A site that mixes exposed charges with hydrophobic side chains poses a chemical problem: a binder must cover the nonpolar patches without stranding charged groups away from water or a partner. The target here, a structural protein, presented such a surface, largely helical with adjoining loops, to an antibody Fv. All structures and binding effects described here were computed rather than measured.

Target sequence: MAKRKLSSWCKAVRIEMIKRDWGVEELAHAVKMSREYTSSVINGRVYSAPAVKIISDTLNIEETANSLNVE

Starting antibody: VH: QVQLVQSGGEVKKPGASVKVSCKASGYTISSHDTSWVRQAPGQGLEWMGWINPKFGKTNYEQKFQGRVTMTTDTSTGTAYMELRSLTSDDTAVYYCARERVRVKNGEIEMGMDVWGQGTTVTVSS VL: DIQLTQSPDSLAVSLGERATINCKSSQSLLDSDFGGNMLAWYQQKPGQPPKLLIYWASTRASGVPDRFSGSGSGTDFTLTISSLQAEDVAVYYCQQSIRNPYTFGGGTKVDIK

The predicted pose of the binder on its target:
């Protein structure tokens, strides 16, 4: 069964990870969070505005107030 | 109002170095990665690398590894690309470009959305 | 490295007619995890820097006229100018961003017939 669409923010994180040649481990290290929690946030399993802000700042992702919503 | 303004053209001898500046205005340079792209006369675009200003992290195309240094001065909002050991094959127009990834209203905007005017570097004997 | 091959190298199209530019990638540009094609199109007019037209294979950048559209997926992509205008005379480049190093296609020059 295909998974539902990731939010636009989650897709933007994926784009920046590709650009940096990073997996989840590298991102987790950069943002100083556990690998498991980082994976959960970037795959939309956990919604956390503070984590989104930290990850966005780390990856240079510009974000608007509505960017956390799943379409 | 968002723009990148590059330093003027230069004529160099083989073996010399060139350092091209790229000043950002209308945005905070540390909030975006900066790419450098060059274009030899009559040729297509060639990506050279990018710099992440927050960590000073760079990624260079293999053919430039060891000859190029990309840096950022956040106090002046200026990115720099230095290319060393020039040969005539390095004659080109050099561009800086802002990388953007922006999430807005459920959509992703991405790409090199703002470019400098280009800096012509001529390497001749 | 991912090679992008554009065709044709140049084309001449009458004003108001359709121009079609192809870009073929040596590897898939589709990221299966988020379902997006990491391909952009740039326009470069004589004496000017490139300008972003299309990202994500088919999404127009801000301020880009509706006559520009992108399509395709995986390895085969197309830029279409539905009704060529005089100001569209330029060289068009595709560019991939799915893996480092970023690479550009060789360019397609579009002229008025």
């Amino acid at each position: 069964m295909a998974k539902r669409k990731l939010s636009s923010w989650c897709k933007a994180v994926r784009i920046e990870m590709i650009k940096r040649d990073w997996g989840v481990e590298e991102l987790a290290h950069a943002v100083k969070m556990s690998r498991e929690y980082t994976s959960s946030v970037i795959n939309g399993r956990v919604y956390s505005a503070p984590a989104v802000k930290i990850i966005s700042d780390t990856l240079n992702i510009e974000e608007t107030a509505n960017s956390l919503n799943v379409e | 109002q968002v723009q990148l303004v590059q330093s003027g053209g230069e004529v160099k001898k083989p073996g010399a170095s060139v350092k091209v500046s790229c000043k950002a205005s209308g945005y905070t340079i540390s909030s975006h990665d900066t790419s450098w792209v060059r274009q030899a006369p009559g040729q297509g675009l060639e990506w050279m690398g990018w710099i992440n200003p927050k960590f000073g992290k760079t990624n260079y195309e293999q053919k430039f590894q060891g000859r190029v240094t990309m840096t950022t001065d956040t106090s002046t909002g200026t990115a720099y690309m230095e290319l060393r050991s020039l040969t005539s094959d390095d004659t080109a127009v050099y561009y800086c470009a802002r990388e953007r990834v922006r999430v807005k209203n459920g959509e992703i905007e991405m790409g090199m959305d703002v470019w400098g005017q280009g800096t012509t570097v001529t390497v001749s004997s | 490295d991912i090679q992008l091959t554009q065709s044709p190298d140049s084309l001449a199209v009458s004003l108001g007619e359709r121009a079609t530019i192809n870009c073929k990638s040596s590897q898939s540009l589709l990221d299966s995890d988020f379902g997006g094609n990491m391909l952009a199109w740039y326009q470069q007019k004589p004496g000017q820097p490139p300008k972003l037209l299309i990202y994500w294979a088919s999404t127009r950048a801000s301020g880009v006229p509706d006559r520009f559209s992108g399509s395709g997926s995986g390895t085969d992509f197309t830029l279409t100018i539905s009704s060529l205008q005089a100001e569209d005379v330029a060289v068009y480049y595709c560019q991939q961003s799915i893996r480092n190093p970023y690479t550009f296609g060789g360019g397609t020059k579009v002229d008025i017939k």

Residues are numbered sequentially along each chain. Every round mutated the template, meaning the best design so far, and was compared with it.

Round 1 made light-chain D33->E in CDR-L1, where the aspartate formed a salt bridge with target R14. The mutation was predicted to be tolerated, and the template stayed. The longer glutamate rested against R14 without the bridge, suggesting that this ion pair contributed little.

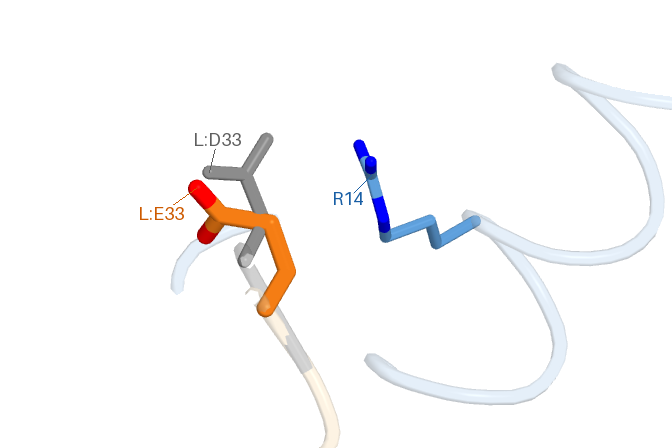
Light-chain D33->E beside target R14, with the old side chain gray, the new one orange and target residues blue. Each close-up shows one of several predicted models, with close polar atoms joined by dashes; some don't hold up in repeat predictions, and the text doesn't count them.

Round 2 tried heavy-chain H32->Y at a CDR-H1 histidine hydrogen-bonded to target E62. Predicted affinity was essentially unchanged. Tyrosine kept the hydrogen bond and added packing against E62, so either polar ring appeared to serve. The histidine remained.

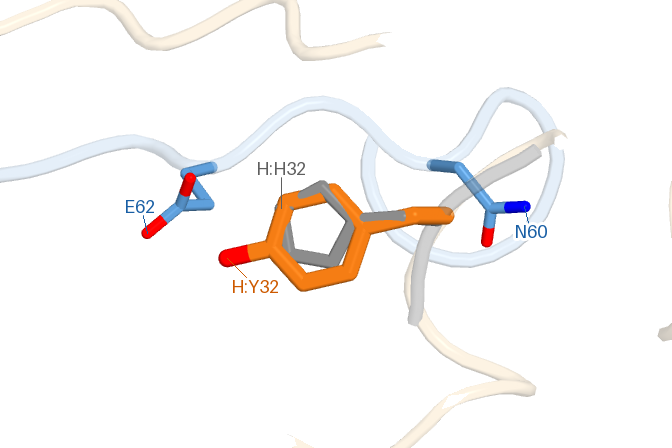
Heavy-chain H32->Y with target N60 and E62.

In round 3, light-chain D33->G removed the side chain that paired with target R14. The design ranked level with the template and was set aside. Glycine only grazed target L6 and R14, further evidence that this salt bridge was dispensable.

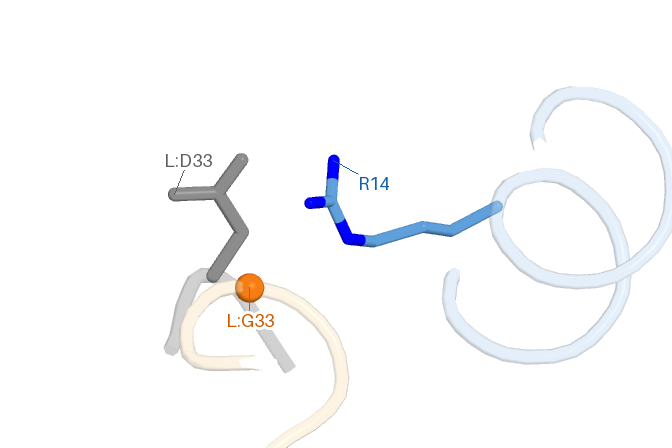
Light-chain D33->G with target R14.

Round 4 introduced light-chain Y102->D in CDR-L3, whose tyrosine just brushed target K19. This was predicted to be neutral and was not kept. The aspartate found no steady contact, and heavy-chain D33 lost its packing on K19. Placing an acid near a lysine was evidently not enough to make a pair.

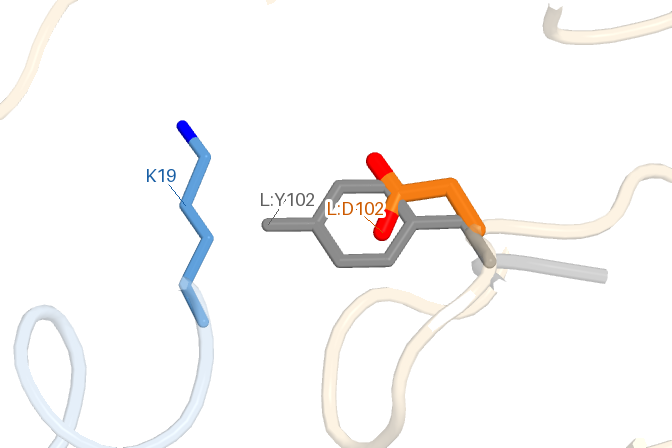
Light-chain Y102->D with target K19.

Heavy-chain I108->Q, in round 5, replaced a CDR-H3 isoleucine that lay against target S8, K11, A12 and I15. The mutant ranked worse and was dropped. It could not be placed on the target with confidence, so its contacts are unknown. A polar amide was probably a poor substitute for branched hydrocarbon on this helix face.

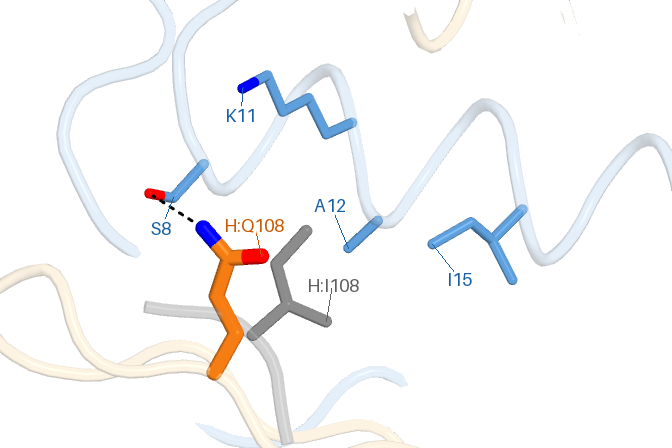
Heavy-chain I108->Q with target S8, K11, A12 and I15.

Round 6 combined heavy-chain E99->Y/R100->G with light-chain I98->R. The glutamate and arginine had formed salt bridges with target K19 and E62, respectively, while the isoleucine had skimmed target I18. Predicted affinity decreased sharply, and the set was rejected. No reliable binding geometry emerged. Removing both CDR-H3 ion pairs was a plausible cause, though no single mutation could be blamed.

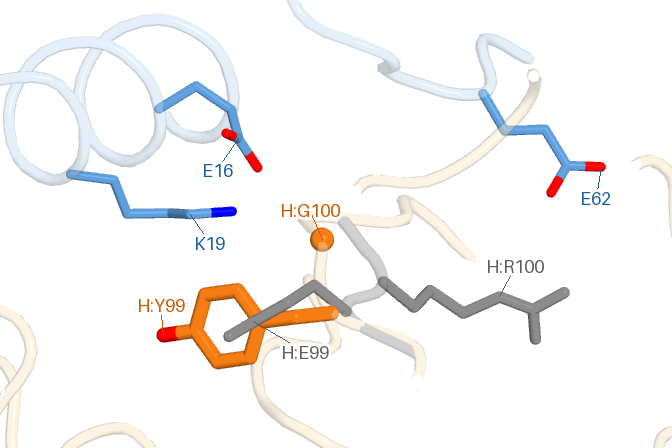
Heavy-chain E99->Y/R100->G with target E16, K19 and E62.

Round 7 tested heavy-chain D33->A in CDR-H1. This aspartate bridged to target K19 and R20, packed against K19 and hydrogen-bonded to N60, although it also sat near the like charge of E16. The mutation was predicted to be damaging and was discarded. The modelled complex was too uncertain to read, but the carboxylate's several partners probably outweighed any repulsion from E16.

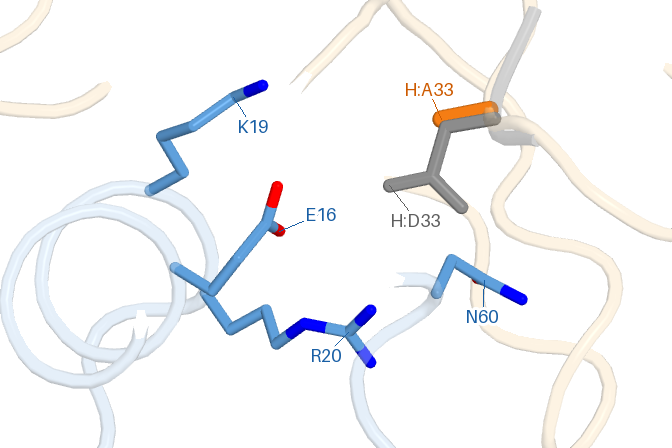
Heavy-chain D33->A with target E16, K19, R20 and N60.

In round 8, light-chain Y102->W revisited the tyrosine at the fringe of target K19. Predicted affinity increased, and this design became the template. Tryptophan packed against K19, which neither tyrosine nor aspartate had managed. Lysine has a long hydrocarbon stem beneath its charge, and the larger ring probably reached far enough to cover it.

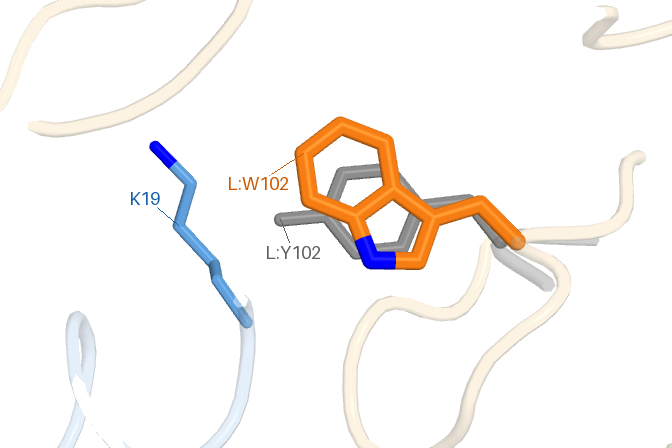
Light-chain Y102->W with target K19.

Round 9 made heavy-chain N52->D in CDR-H2, where the asparagine had only glancing contact with target R20, T58 and N60. The mutation was predicted to be advantageous and was carried forward. Aspartate formed a salt bridge with R20. Being nearly the same shape as asparagine, it probably supplied the complementary charge with little rearrangement.

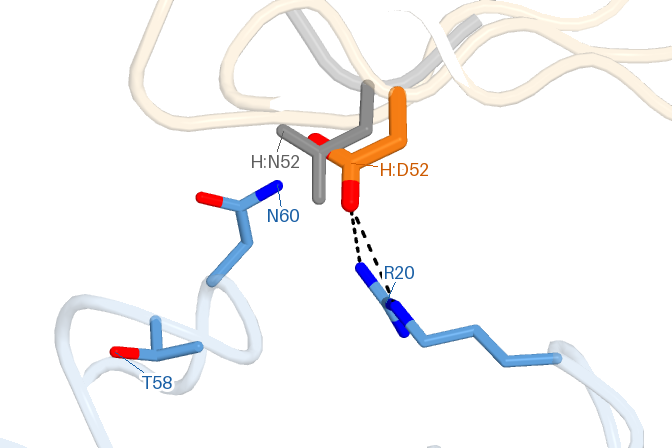
Heavy-chain N52->D with target R20, T58 and N60.

Round 10 joined heavy-chain D33->S/R102->N with light-chain D33->E. Heavy-chain D33 had engaged target K19, R20 and N60, R102 had leaned on target E62, and light-chain D33 had bridged to target K3 and R14. The combination ranked worse and was not adopted. Serine scarcely reached the aspartate's partners, asparagine still contacted E62, and glutamate touched R14 without a bridge. Heavy-chain V103 also lost contact with target W9, and a few new contacts elsewhere did not compensate. The serine was a reasonable suspect given round 7, but its effect was not isolated.

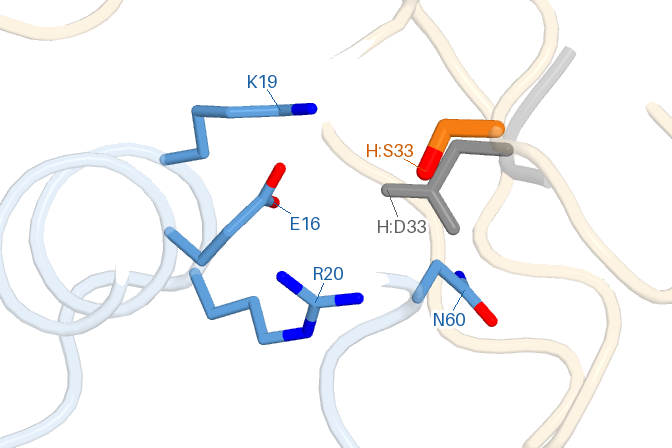
Heavy-chain D33->S with target E16, K19, R20 and N60.

Heavy-chain V103->R followed in round 11. This CDR-H3 valine nestled against target S8, W9 and S67, while its backbone hydrogen-bonded to that of E62. Predicted affinity decreased, so valine stayed. Arginine kept the backbone bond and the S67 contact and added bonds to target T64, but it left S8 and W9, and heavy-chain I108 lost contact with target K11. The extra hydrogen bonds apparently could not replace compact nonpolar packing.

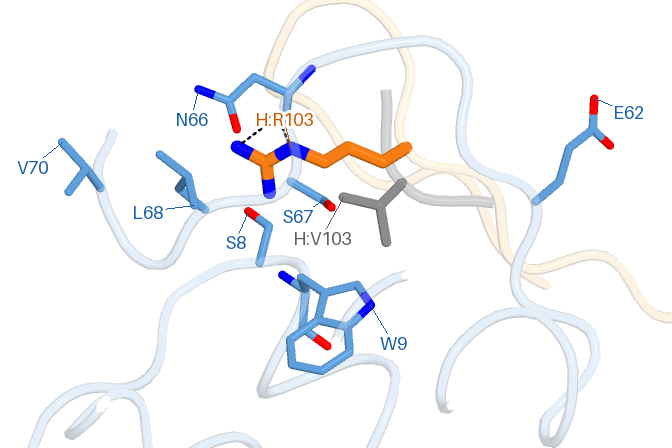
Heavy-chain V103->R with target S8, W9, E62 and S67 among the surrounding residues.

Round 12 made light-chain F34->V at a CDR-L1 phenylalanine lying across target K11, R14 and I15. The design ranked better and became the template. Valine retained R14 and I15 but not K11, and heavy-chain V103 lost contact with target S67. These losses did not explain the gain; the smaller side chain may simply have fitted the helix more comfortably.

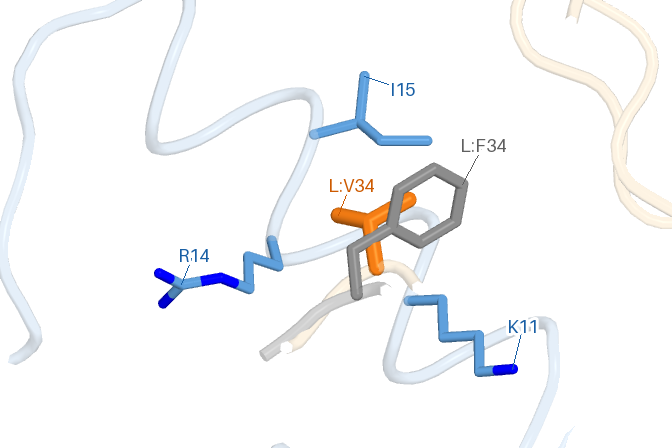
Light-chain F34->V with target K11, R14 and I15.

In round 13, heavy-chain R102->Q altered the CDR-H3 arginine resting on target E62. This was predicted to be damaging and was rejected. Glutamine still packed there. Elsewhere, heavy-chain V103 regained target S67, but heavy-chain K57 left target W22 and light-chain D31 lost its bridge to target R14. A positive charge near E62 may have helped even without a direct salt bridge, which would also fit round 10.

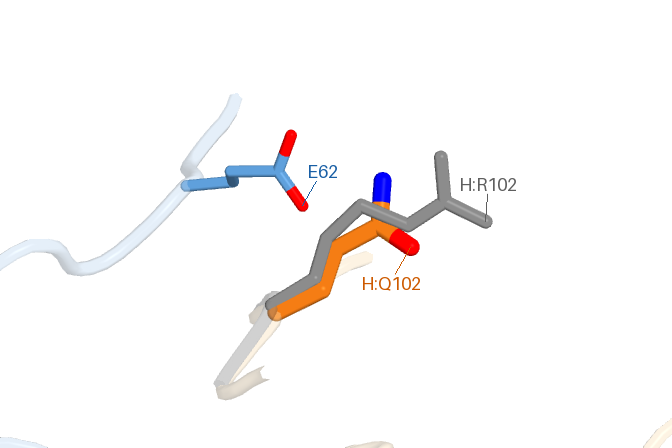
Heavy-chain R102->Q with target E62.

Round 14 applied heavy-chain F55->M/E99->P/R100->L. The CDR-H2 phenylalanine had packed against target T58, and the two charged residues had paired with target K19 and E62. The mutant ranked worse, leaving the template in place. Methionine made only marginal contact with target A30, as did proline with K19 and leucine with E62, although heavy-chain R102 picked up a bridge to E62. As in round 6, losing both original ion pairs accompanied a setback, but the individual effects could not be separated.

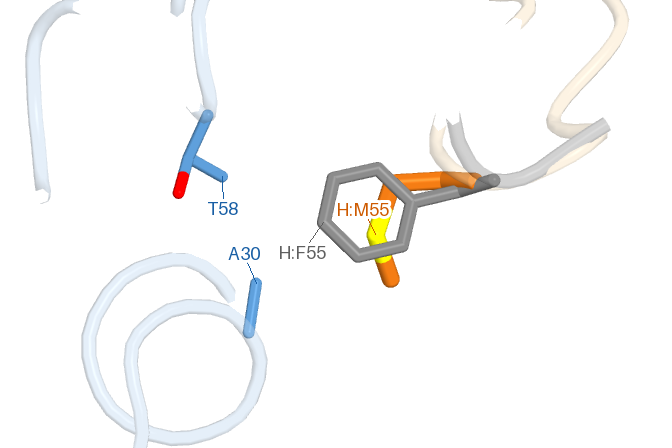
Heavy-chain F55->M with target A30 and T58.

Round 15 tried light-chain D33->E on the current template, where the aspartate both touched and bridged to target R14. Predicted affinity held about steady, and the aspartate stayed. This time glutamate preserved both interactions, so the mutation appeared neutral with or without the bridge.

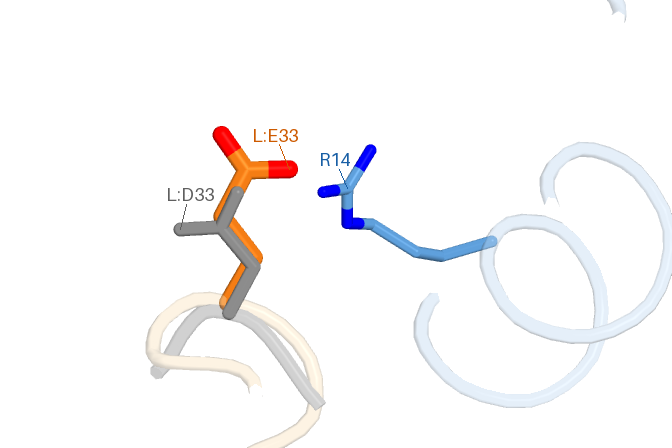
Light-chain D33->E with target R14.

In round 16, light-chain D33->L put a hydrophobic side chain in place of that same R14 partner. It was predicted to be tolerated but was not retained. Leucine packed on target R14 with no ion pair, while heavy-chain K104 gained contact with target T64 and heavy-chain K57 lost target W22. The position seemed indifferent to both size and charge.

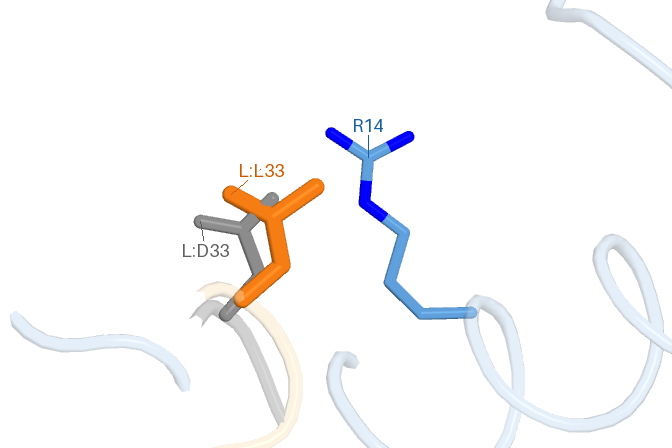
Light-chain D33->L with target R14.

Round 17 made light-chain D31->L/D33->E/N100->M. Both aspartates had bridged to target R14, and the CDR-L3 asparagine had hydrogen-bonded to the backbone of target K19. The set was predicted to be advantageous and became the template. Leucine packed against target I18 and methionine against K19, while glutamate only grazed L6, R14 and I18. Contacts also shifted elsewhere: heavy-chain F55 reached target W22, and heavy-chain V101 traded target A12 for I61, while heavy-chain I108 left target I15. Since light-chain D33->E alone had been neutral, exchanging exposed polar interactions for nonpolar packing at the other two positions was the likelier source of the gain, though neither was tested alone.

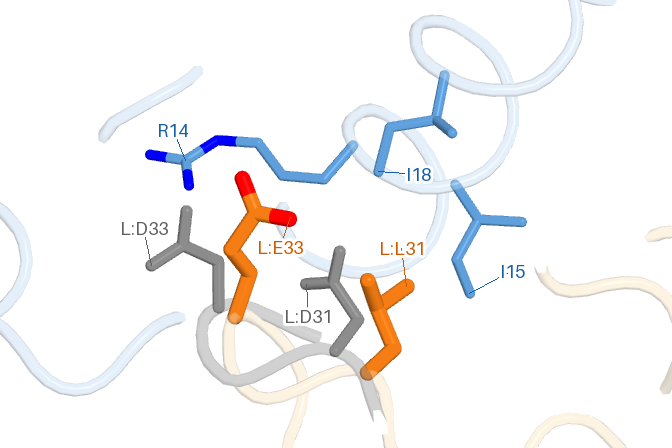
Light-chain D31->L/D33->E with target R14, I15 and I18.

That design was the best overall, ranking far better than the starting antibody with a confidently modelled interface. It carried heavy-chain N52->D and light-chain D31->L/D33->E/F34->V/N100->M/Y102->W.

Final antibody: VH: QVQLVQSGGEVKKPGASVKVSCKASGYTISSHDTSWVRQAPGQGLEWMGWIDPKFGKTNYEQKFQGRVTMTTDTSTGTAYMELRSLTSDDTAVYYCARERVRVKNGEIEMGMDVWGQGTTVTVSS VL: DIQLTQSPDSLAVSLGERATINCKSSQSLLLSEVGGNMLAWYQQKPGQPPKLLIYWASTRASGVPDRFSGSGSGTDFTLTISSLQAEDVAVYYCQQSIRMPWTFGGGTKVDIK

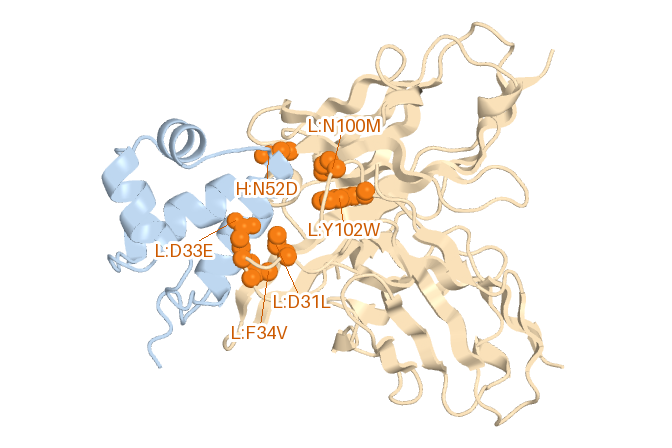
The final complex, with the target pale blue, the antibody pale orange and the mutated side chains as orange spheres.

For this target, the predictions favored acids at heavy-chain 33 and 52, facing target K19, R20 and N60, and arginine at heavy-chain 102 beside target E62. They also supported keeping heavy-chain E99 and R100 paired with target K19 and E62, although these were only changed in combinations. Along the target helix from S8 to I15, they favored branched hydrophobic side chains at heavy-chain 103 and 108, and valine over phenylalanine at light-chain 34. Tryptophan at light-chain 102 suited target K19, and, on joint evidence, leucine at light-chain 31 and methionine at light-chain 100 suited target I18 and K19. Salt bridges to target R14 appeared optional, and light-chain 33 accepted every substitution tried. The changes to avoid, by these predictions, were stripping charges from the heavy-chain network around target K19, R20 and E62, and putting polar or charged side chains where CDR-H3 packed against the helix.